# Designing a minibinder for an acidic face of a DUF2750 protein

How do you grip a surface crowded with carboxylates? This site on a DUF2750 domain-containing protein from Alteromonadaceae mixes aspartates and glutamates with hydrophobic side chains and exposed backbone. A binder has to compensate the acidic groups for the water it displaces while also fitting the greasy patches between them. All structures and outcomes here are predictions from a model, with no experimental test behind them.

Target sequence: MQTLDELISLPYERRKQAFVNIIKDTHELWILADQDGAVMLVAEDEDCIPVWPSKETAEVWQDSEWQNCTPRCIKVKDWQERWTNGMLEDDLCVVVFPVPGESAMTMFPDEFDAMLSPP

Starting 94-residue binder: SLARAEELVRGGLDERRARARLHRALAGLSEEEIRRFLERYRDLIPPARRAEILARSLRRKERMERNEERRREGGAAGLRYAPPDREDFRALLQ

The two are predicted to dock like this:
């Protein structure tokens, strides 16, 4: 498994592939949240939920913007059954594996699901 | 904003992203203003799409209003997603 420093140094397309590879093995993805809900950010004029492949990759953000938030583990099955439809109804996008200092790239929730569920 | 919403309608609403951006632009208006906008542009927006735009814009407006205090206290980093009408979704975060 690549180290945290190796993962966060990858260009976006490689981080996206690393995300897919990791959660295919673990069947879990991570968000940051507090008592009020999941962290949300704005990218490409969309309200978005950032997701990470591991607790440690989400925790990179606790030293800066989201220091009072806790990493939360979500099973991929629960995400696909509940979050995807809710996010589509609420006009939210997914930001896969953001790292500090880079512009975020957005993905529609159904495109994200398709990326996670190859045949 | 009204000006942004007009620009988006005139540019066409075939793309999903354009429609989502329209919902965001309209969410800054009152419900009455949104309804007047949809009536004014009814020749460019089919009836089923007008109903969807209204519903989505109002949901977006509610989210913005719920986040108003968080934005004031913590800026962009304070924004949260937890719609109150999704009890099972909220339970996932507890």
């Amino acid at each position: 498994m690549q180290t945290l420093d190796e993962l966060i140094s990858l260009p976006y397309e490689r981080r996206k592939q690393a995300f897919v590879n990791i959660i295919k093995d673990t069947h879990e993805l991570w968000i940051l949240a507090d008592q009020d809900g999941a962290v949300m950010l704005v990218a490409e004029d969309e309200d978005c939920i950032p997701v990470w492949p591991s607790k440690e990759t989400a925790e990179v953000w606790q030293d800066s913007e989201w220091q009072n938030c806790t990493p939360r583990c979500i099973k991929v099955k629960d995400w696909q059954e509940r979050w995807t439809n809710g996010m589509l109804e609420d006009d939210l996008c997914v930001v896969v594996f953001p790292v500090p200092g880079e512009s975020a790239m957005t993905m529609f929730p159904d495109e994200f699901d398709a990326m996670l569920s190859p045949p | 904003s009204l000006a942004r919403a007009e620009e988006l309608v005139r540019g066409g609403l075939d793309e999903r992203r354009a429609r989502a951006r329209l919902h965001r632009a309209l969410a800054g208006l009152s419900e009455e203003e949104i309804r007047r906008f949809l009536e004014r542009y009814r020749d460019l927006i089919p009836p089923a799409r007008r109903a969807e735009i209204l519903a989505r814009s109002l949901r977006r407006k509610e989210r913005m209003e719920r986040n108003e205090e968080r934005r004031r206290e913590g800026g962009a980093a304070g924004l949260r997603y937890a719609p109150p009408d999704r009890e099972d979704f909220r339970a996932l975060l507890q």

Each mutant is compared with the baseline, meaning the best design so far. Substitutions are always in the binder.

## Helices 2 and 4 against the acidic surface

The first mutant is R70K/P83R. Binder R70, on helix 4, packs and forms a salt bridge with target D36, while loop residue P83 only grazes target D90. The mutant scores far below the baseline. K70 keeps both interactions, R83 hardly reaches the target, and a few contacts vanish elsewhere, including binder R16's salt bridge to target E111. The local contacts do not explain so large a drop.

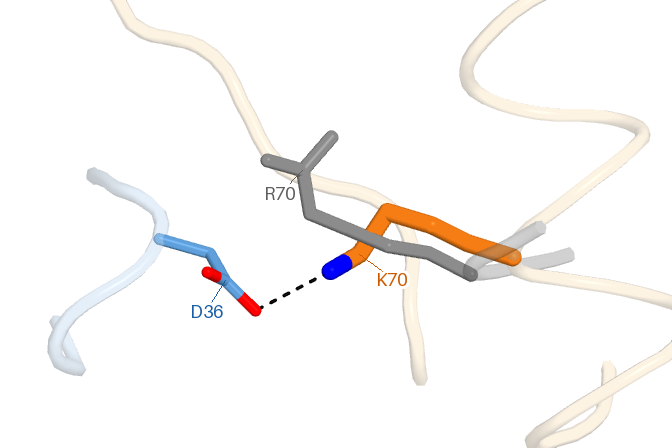
R70K beside target D36, with the old side chain in gray, the new one in orange and target residues in blue. Dashes in these pictures mark polar contacts in a single prediction; a bond that most other predictions lack is treated as absent in the text.

R17M changes a helix 2 arginine that pairs with target E44 and E46, hydrogen-bonds to T106 and lies against F108. This mutant is much less likely to bind, by the model, and has no reliable placement on the target. Methionine offers length and grease, but presumably cannot satisfy the polar partners.

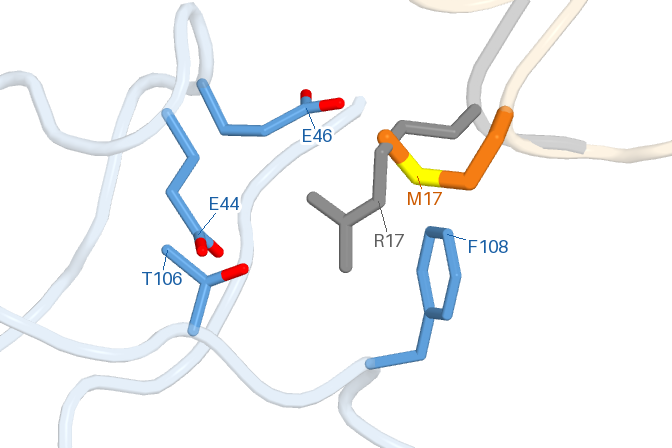
R17M laid onto the baseline pose, with target E44, E46, T106 and F108.

Next comes R63K/A76T. On helix 4, R63 packs against target M40, D47 and L92, pairs with D47 and hydrogen-bonds to the D90 backbone; A76, in the loop, just brushes target M40. The modelled interface deteriorates sharply. K63 retains only the salt bridge, and T76 meets target V42. Lysine may be unable to bridge several partners as a flat guanidinium group can, though the threonine could share the blame.

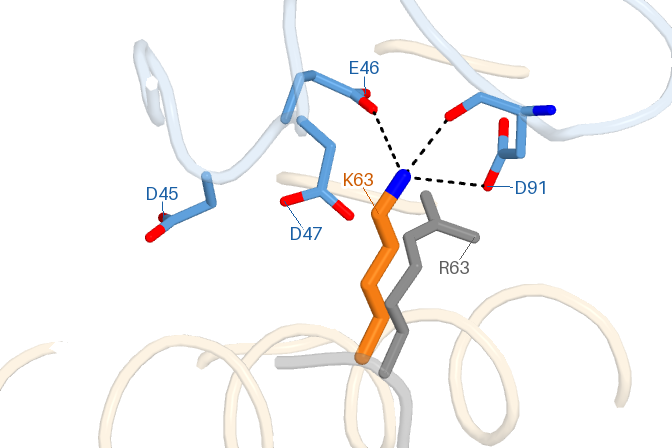
R63K with the old binder laid onto the new pose, near target D45, E46, D47 and D91.

R17Q puts a neutral amide in place of the arginine serving target E44, E46, T106 and F108. It underperforms badly in silico, with no dependable pose. Hydrogen-bonding capacity alone is apparently insufficient here.

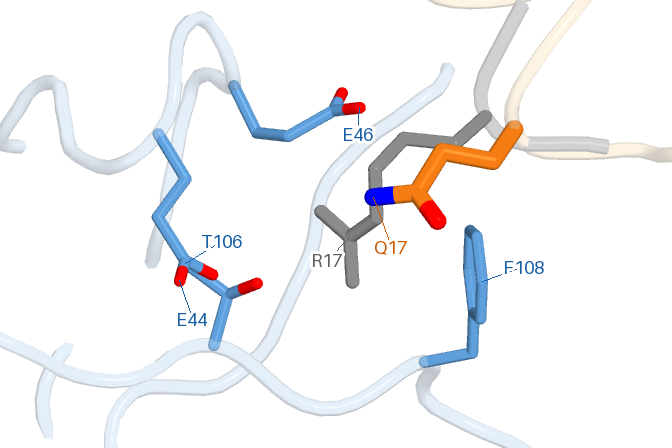
R17Q laid onto the baseline pose, with target E44, E46, T106 and F108.

R17I/R63K alters both that arginine and the one reaching target M40, D47, D90 and L92. The pair scores far below the baseline, and the model cannot dock it convincingly. Two contact networks are disturbed at once, so their costs cannot be separated.

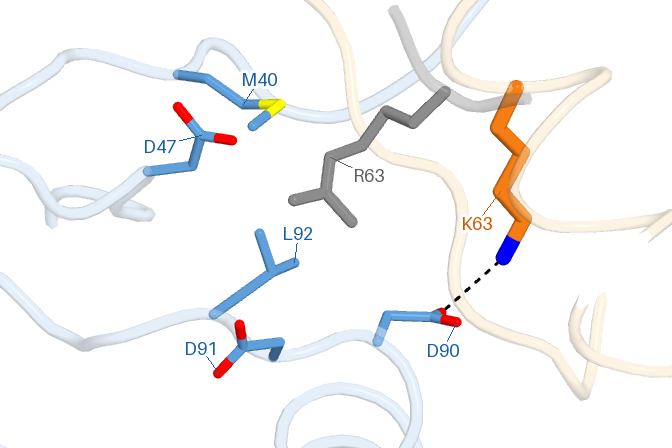
R63K, with target M40, D47, D90, D91 and L92.

R17Y brings an aromatic ring to the position between the target glutamates and F108. Again the mutant is far less likely to bind, by the model, and its placement is uncertain. Tyrosine's bulk and reach may fit poorly among these polar groups.

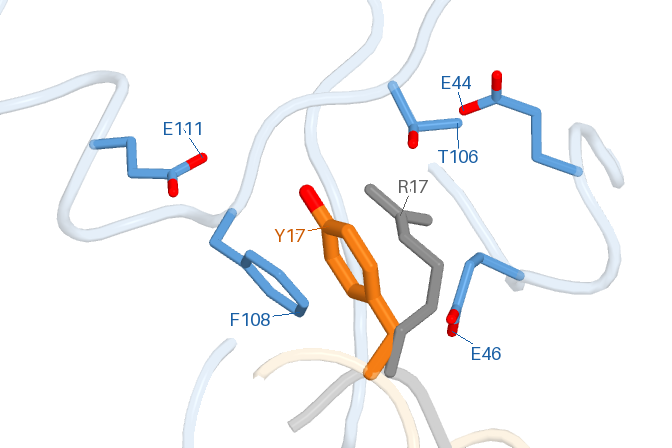
R17Y laid onto the baseline pose, with target E44, E46, T106, F108 and E111.

## The long loop and its flanking helices

Y81K replaces a loop tyrosine that packs on target I49, D90 and L92, hydrogen-bonds to D90 and the G86 backbone, and pairs its main chain with A38. The modelled interface deteriorates severely, leaving no trustworthy pose. A positive charge probably cannot stand in for a ring that fills a partly hydrophobic recess and positions a hydroxyl.

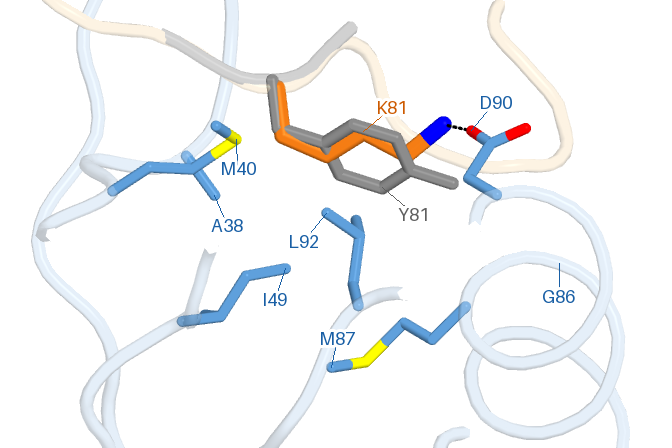
Y81K, with target A38, M40, I49, G86, M87, D90 and L92.

In H23A/R80F, the helix 2 histidine being replaced packs and hydrogen-bonds with target D91. The loop arginine lies across target D34, D36, G37 and V39, forming a salt bridge with D34. This mutant scores below the baseline. A23 makes no consistent contact, F80 rests on target D34, V39 and C69, and binder R16 loses its hold on target F108, D110 and E111. A loosened helix 2 could be responsible, but neither substitution is tested alone.

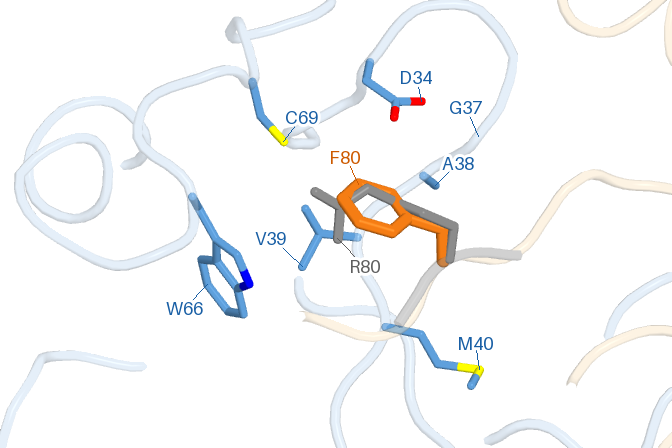
R80F, with target D34, G37, A38, V39, M40, W66 and C69.

A20I enlarges a helix 2 residue that scarcely reaches target E46. The mutant outperforms the baseline in silico and takes its place. I20 packs against target D91 and F108, probably filling space that alanine leaves empty. The gain comes even though binder R16 and R24 lose their respective salt bridges to target E111 and D47, while R24 picks one up with D45.

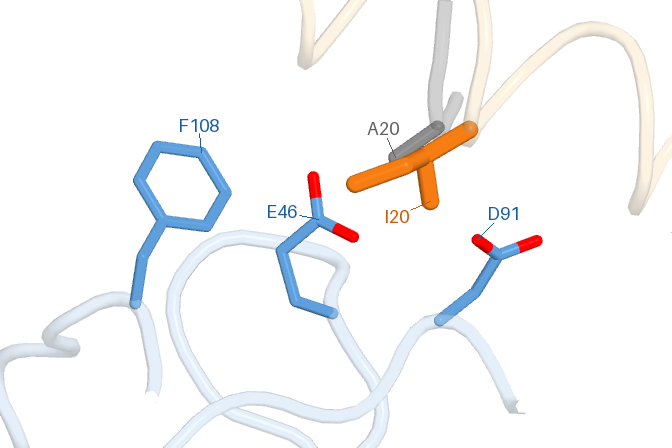
A20I, with target E46, D91 and F108.

D88Y changes a helix 5 aspartate that packs and pairs with target R82. It scores level with the baseline and is not kept. Y88 packs on target R82 and W83 and hydrogen-bonds to W83. These contacts may offset the lost ion pair, or that pair may contribute little.

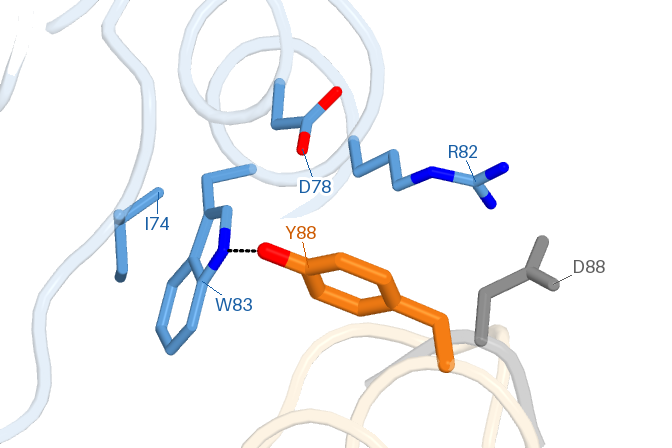
D88Y, with target I74, D78, R82 and W83.

I20R/R80F replaces the isoleucine on target D91 and F108, along with the arginine paired with target D34. The modelled interface is about as good as before, so the baseline stays. R20 keeps the packing and adds a salt bridge to target E46 and hydrogen bonds to the D91 and L92 backbone. F80 again meets target D34, V39 and C69. Both may be tolerated, or a gain at one position may mask a loss at the other.

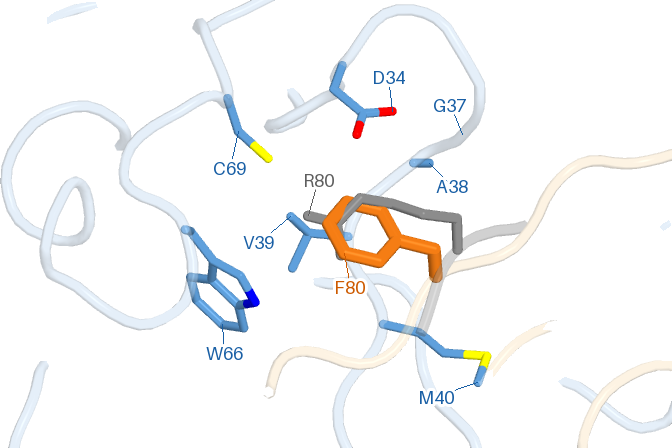
R80F, with target D34, G37, A38, V39, M40, W66 and C69.

## Helix 4 and the loop along the target's strands

R60V/L79P replaces a helix 4 arginine paired with target D47 and a loop leucine that packs on target M40 and hydrogen-bonds with it, backbone to backbone. The mutant is more likely to bind, by the model, and becomes the baseline. V60 packs on target D91, P79 keeps both M40 interactions, and binder R4 gains a salt bridge to target D45. Proline may stiffen the loop in a useful shape, and binder R63 may make R60's charge redundant. Neither substitution can be credited separately.

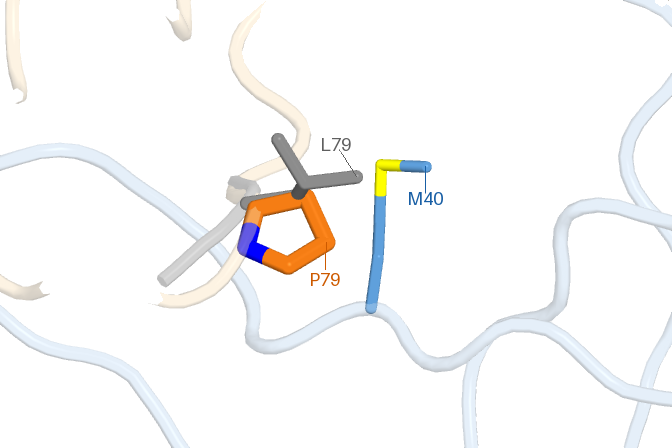
L79P beside target M40.

R56K/R70F makes two changes on helix 4. R56 hydrogen-bonds to the target L88 backbone, packs on E89 and pairs with D91; R70 packs and pairs with target D36. The mutant underperforms in silico. K56 retains the salt bridge and bonds to the backbone of target L88 and E89, whereas F70 only packs on D36, making position 70 the likelier culprit.

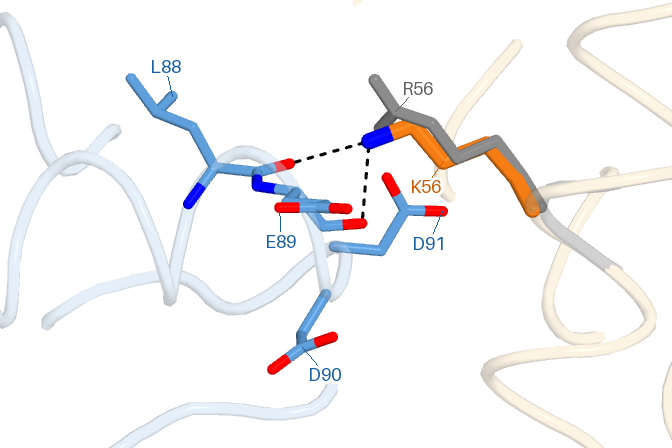
R56K, with target L88, E89, D90 and D91.

R70F alone isolates the change at the arginine facing target D36. It also scores below the baseline, so this substitution is enough to incur a penalty. The ring still touches D36, but presumably covers its carboxylate without offering a compensating charge.

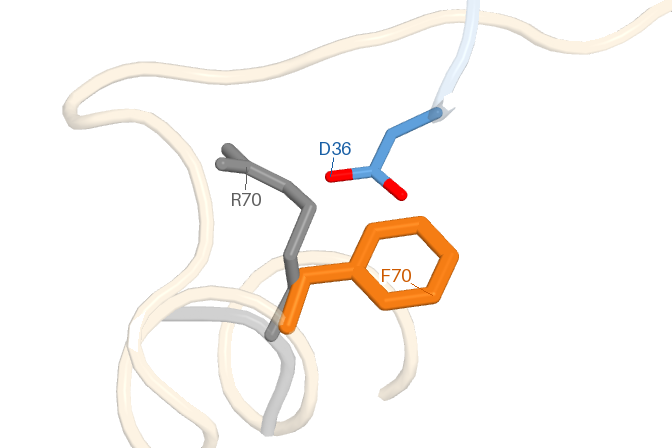
R70F beside target D36.

R80L/D88A removes two charges. R80 spans target D34, D36, G37 and V39, with its salt bridge to D34, while D88 now only packs against target R82. The modelled interface improves, and both substitutions are carried forward. L80 packs on target D36, G37 and A38, A88 still touches R82, and binder A77 gains packing and a backbone hydrogen bond with target E65. A compact side chain may let the loop settle better, though removing an acid near this acidic target could also help.

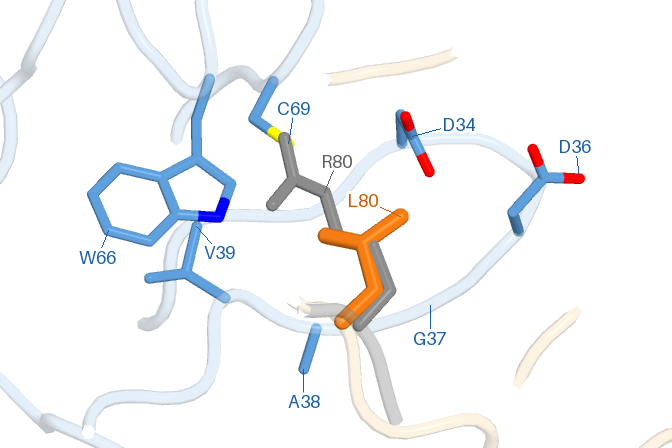
R80L, with target D34, D36, G37, A38, V39, W66 and C69.

## Side chains facing target D90, F108 and G37

R59P replaces a helix 4 arginine that pairs with target D90 and hydrogen-bonds to the E89 backbone. It scores far below the baseline. P59 has no lasting target contact, and binder R56 stops packing on target E89. Besides deleting those interactions, proline lacks the backbone NH that a helix needs and probably distorts it.

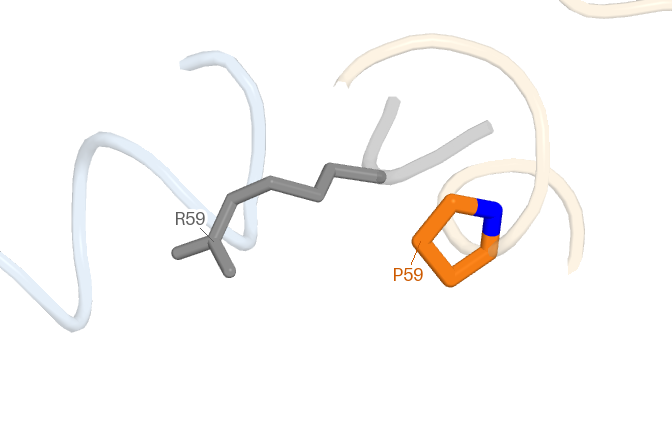
R59P, with the old binder laid onto the new pose.

R17H revisits the arginine that now packs on target E46 and F108, pairs with E46 and hydrogen-bonds to T106. The mutant is about as likely to bind, by the model, and is not adopted. H17 hydrogen-bonds to E46 and packs on both E46 and F108. A compact, polar ring may cover the essentials, but the binder has also gained I20 and other substitutions since position 17 was last varied, and these may make it more forgiving.

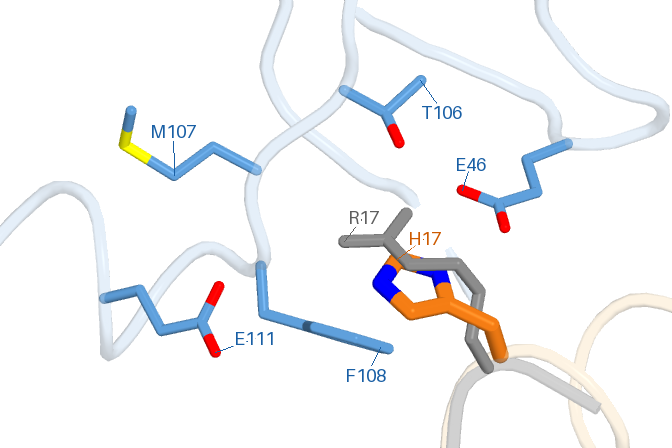
R17H, with target E46, T106, M107, F108 and E111.

L80I shifts the branch point of the leucine lying on target D36, G37 and A38. It scores about the same, so leucine stays. I80 touches the same residues, suggesting that this spot does not distinguish much between the two shapes.

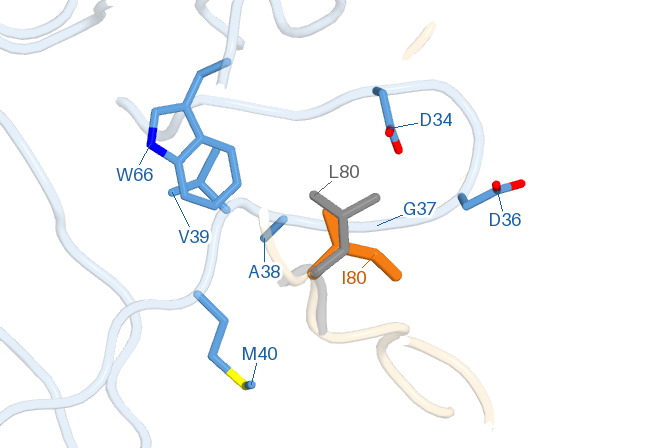
L80I, with target D34, D36, G37, A38, V39, M40 and W66.

## What the target wants from a binder

The best design carries A20I/R60V/L79P/R80L/D88A. It scores far above the starting binder, and its predicted interface is confident.

Final sequence: SLARAEELVRGGLDERRARIRLHRALAGLSEEEIRRFLERYRDLIPPARRAEILARSLRVKERMERNEERRREGGAAGPLYAPPDREAFRALLQ

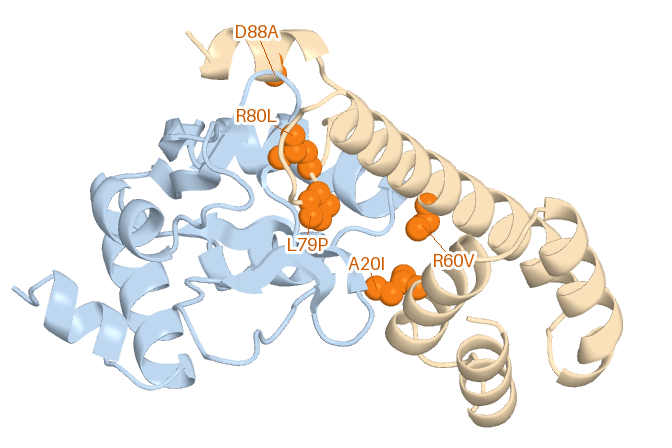
The final complex, with the target in pale blue, the binder in pale orange and the substituted side chains as orange spheres.

The predictions favor arginines that engage several partners: binder R17 at target E46, T106 and F108, R59 at target E89 and D90, and R63 at target M40, D47 and D90. Histidine is a workable alternative at 17 in the final background. Arginine is also preferred to phenylalanine at 70, although the final model shows it only packing on target D36.

Among these charges, the predictions favor close packing. Binder Y81 sits against target M40, I49, M87 and L92, and position 20 benefits from a side chain large enough to reach target D91 and F108. Leucine or isoleucine suits position 80, in a loop that pairs its backbone with target A38, M40 and E65. V60, P79 and A88 are supported only as members of double substitutions.

The changes to avoid, by the model, are methionine, glutamine or tyrosine at 17, lysine at 81 and proline at 59. Lysine at 63 or 70 is suspect, though never tested alone. Even on this acidic surface, not every arginine is needed: those at 60 and 80 both give way to aliphatic residues as the modelled interface improves.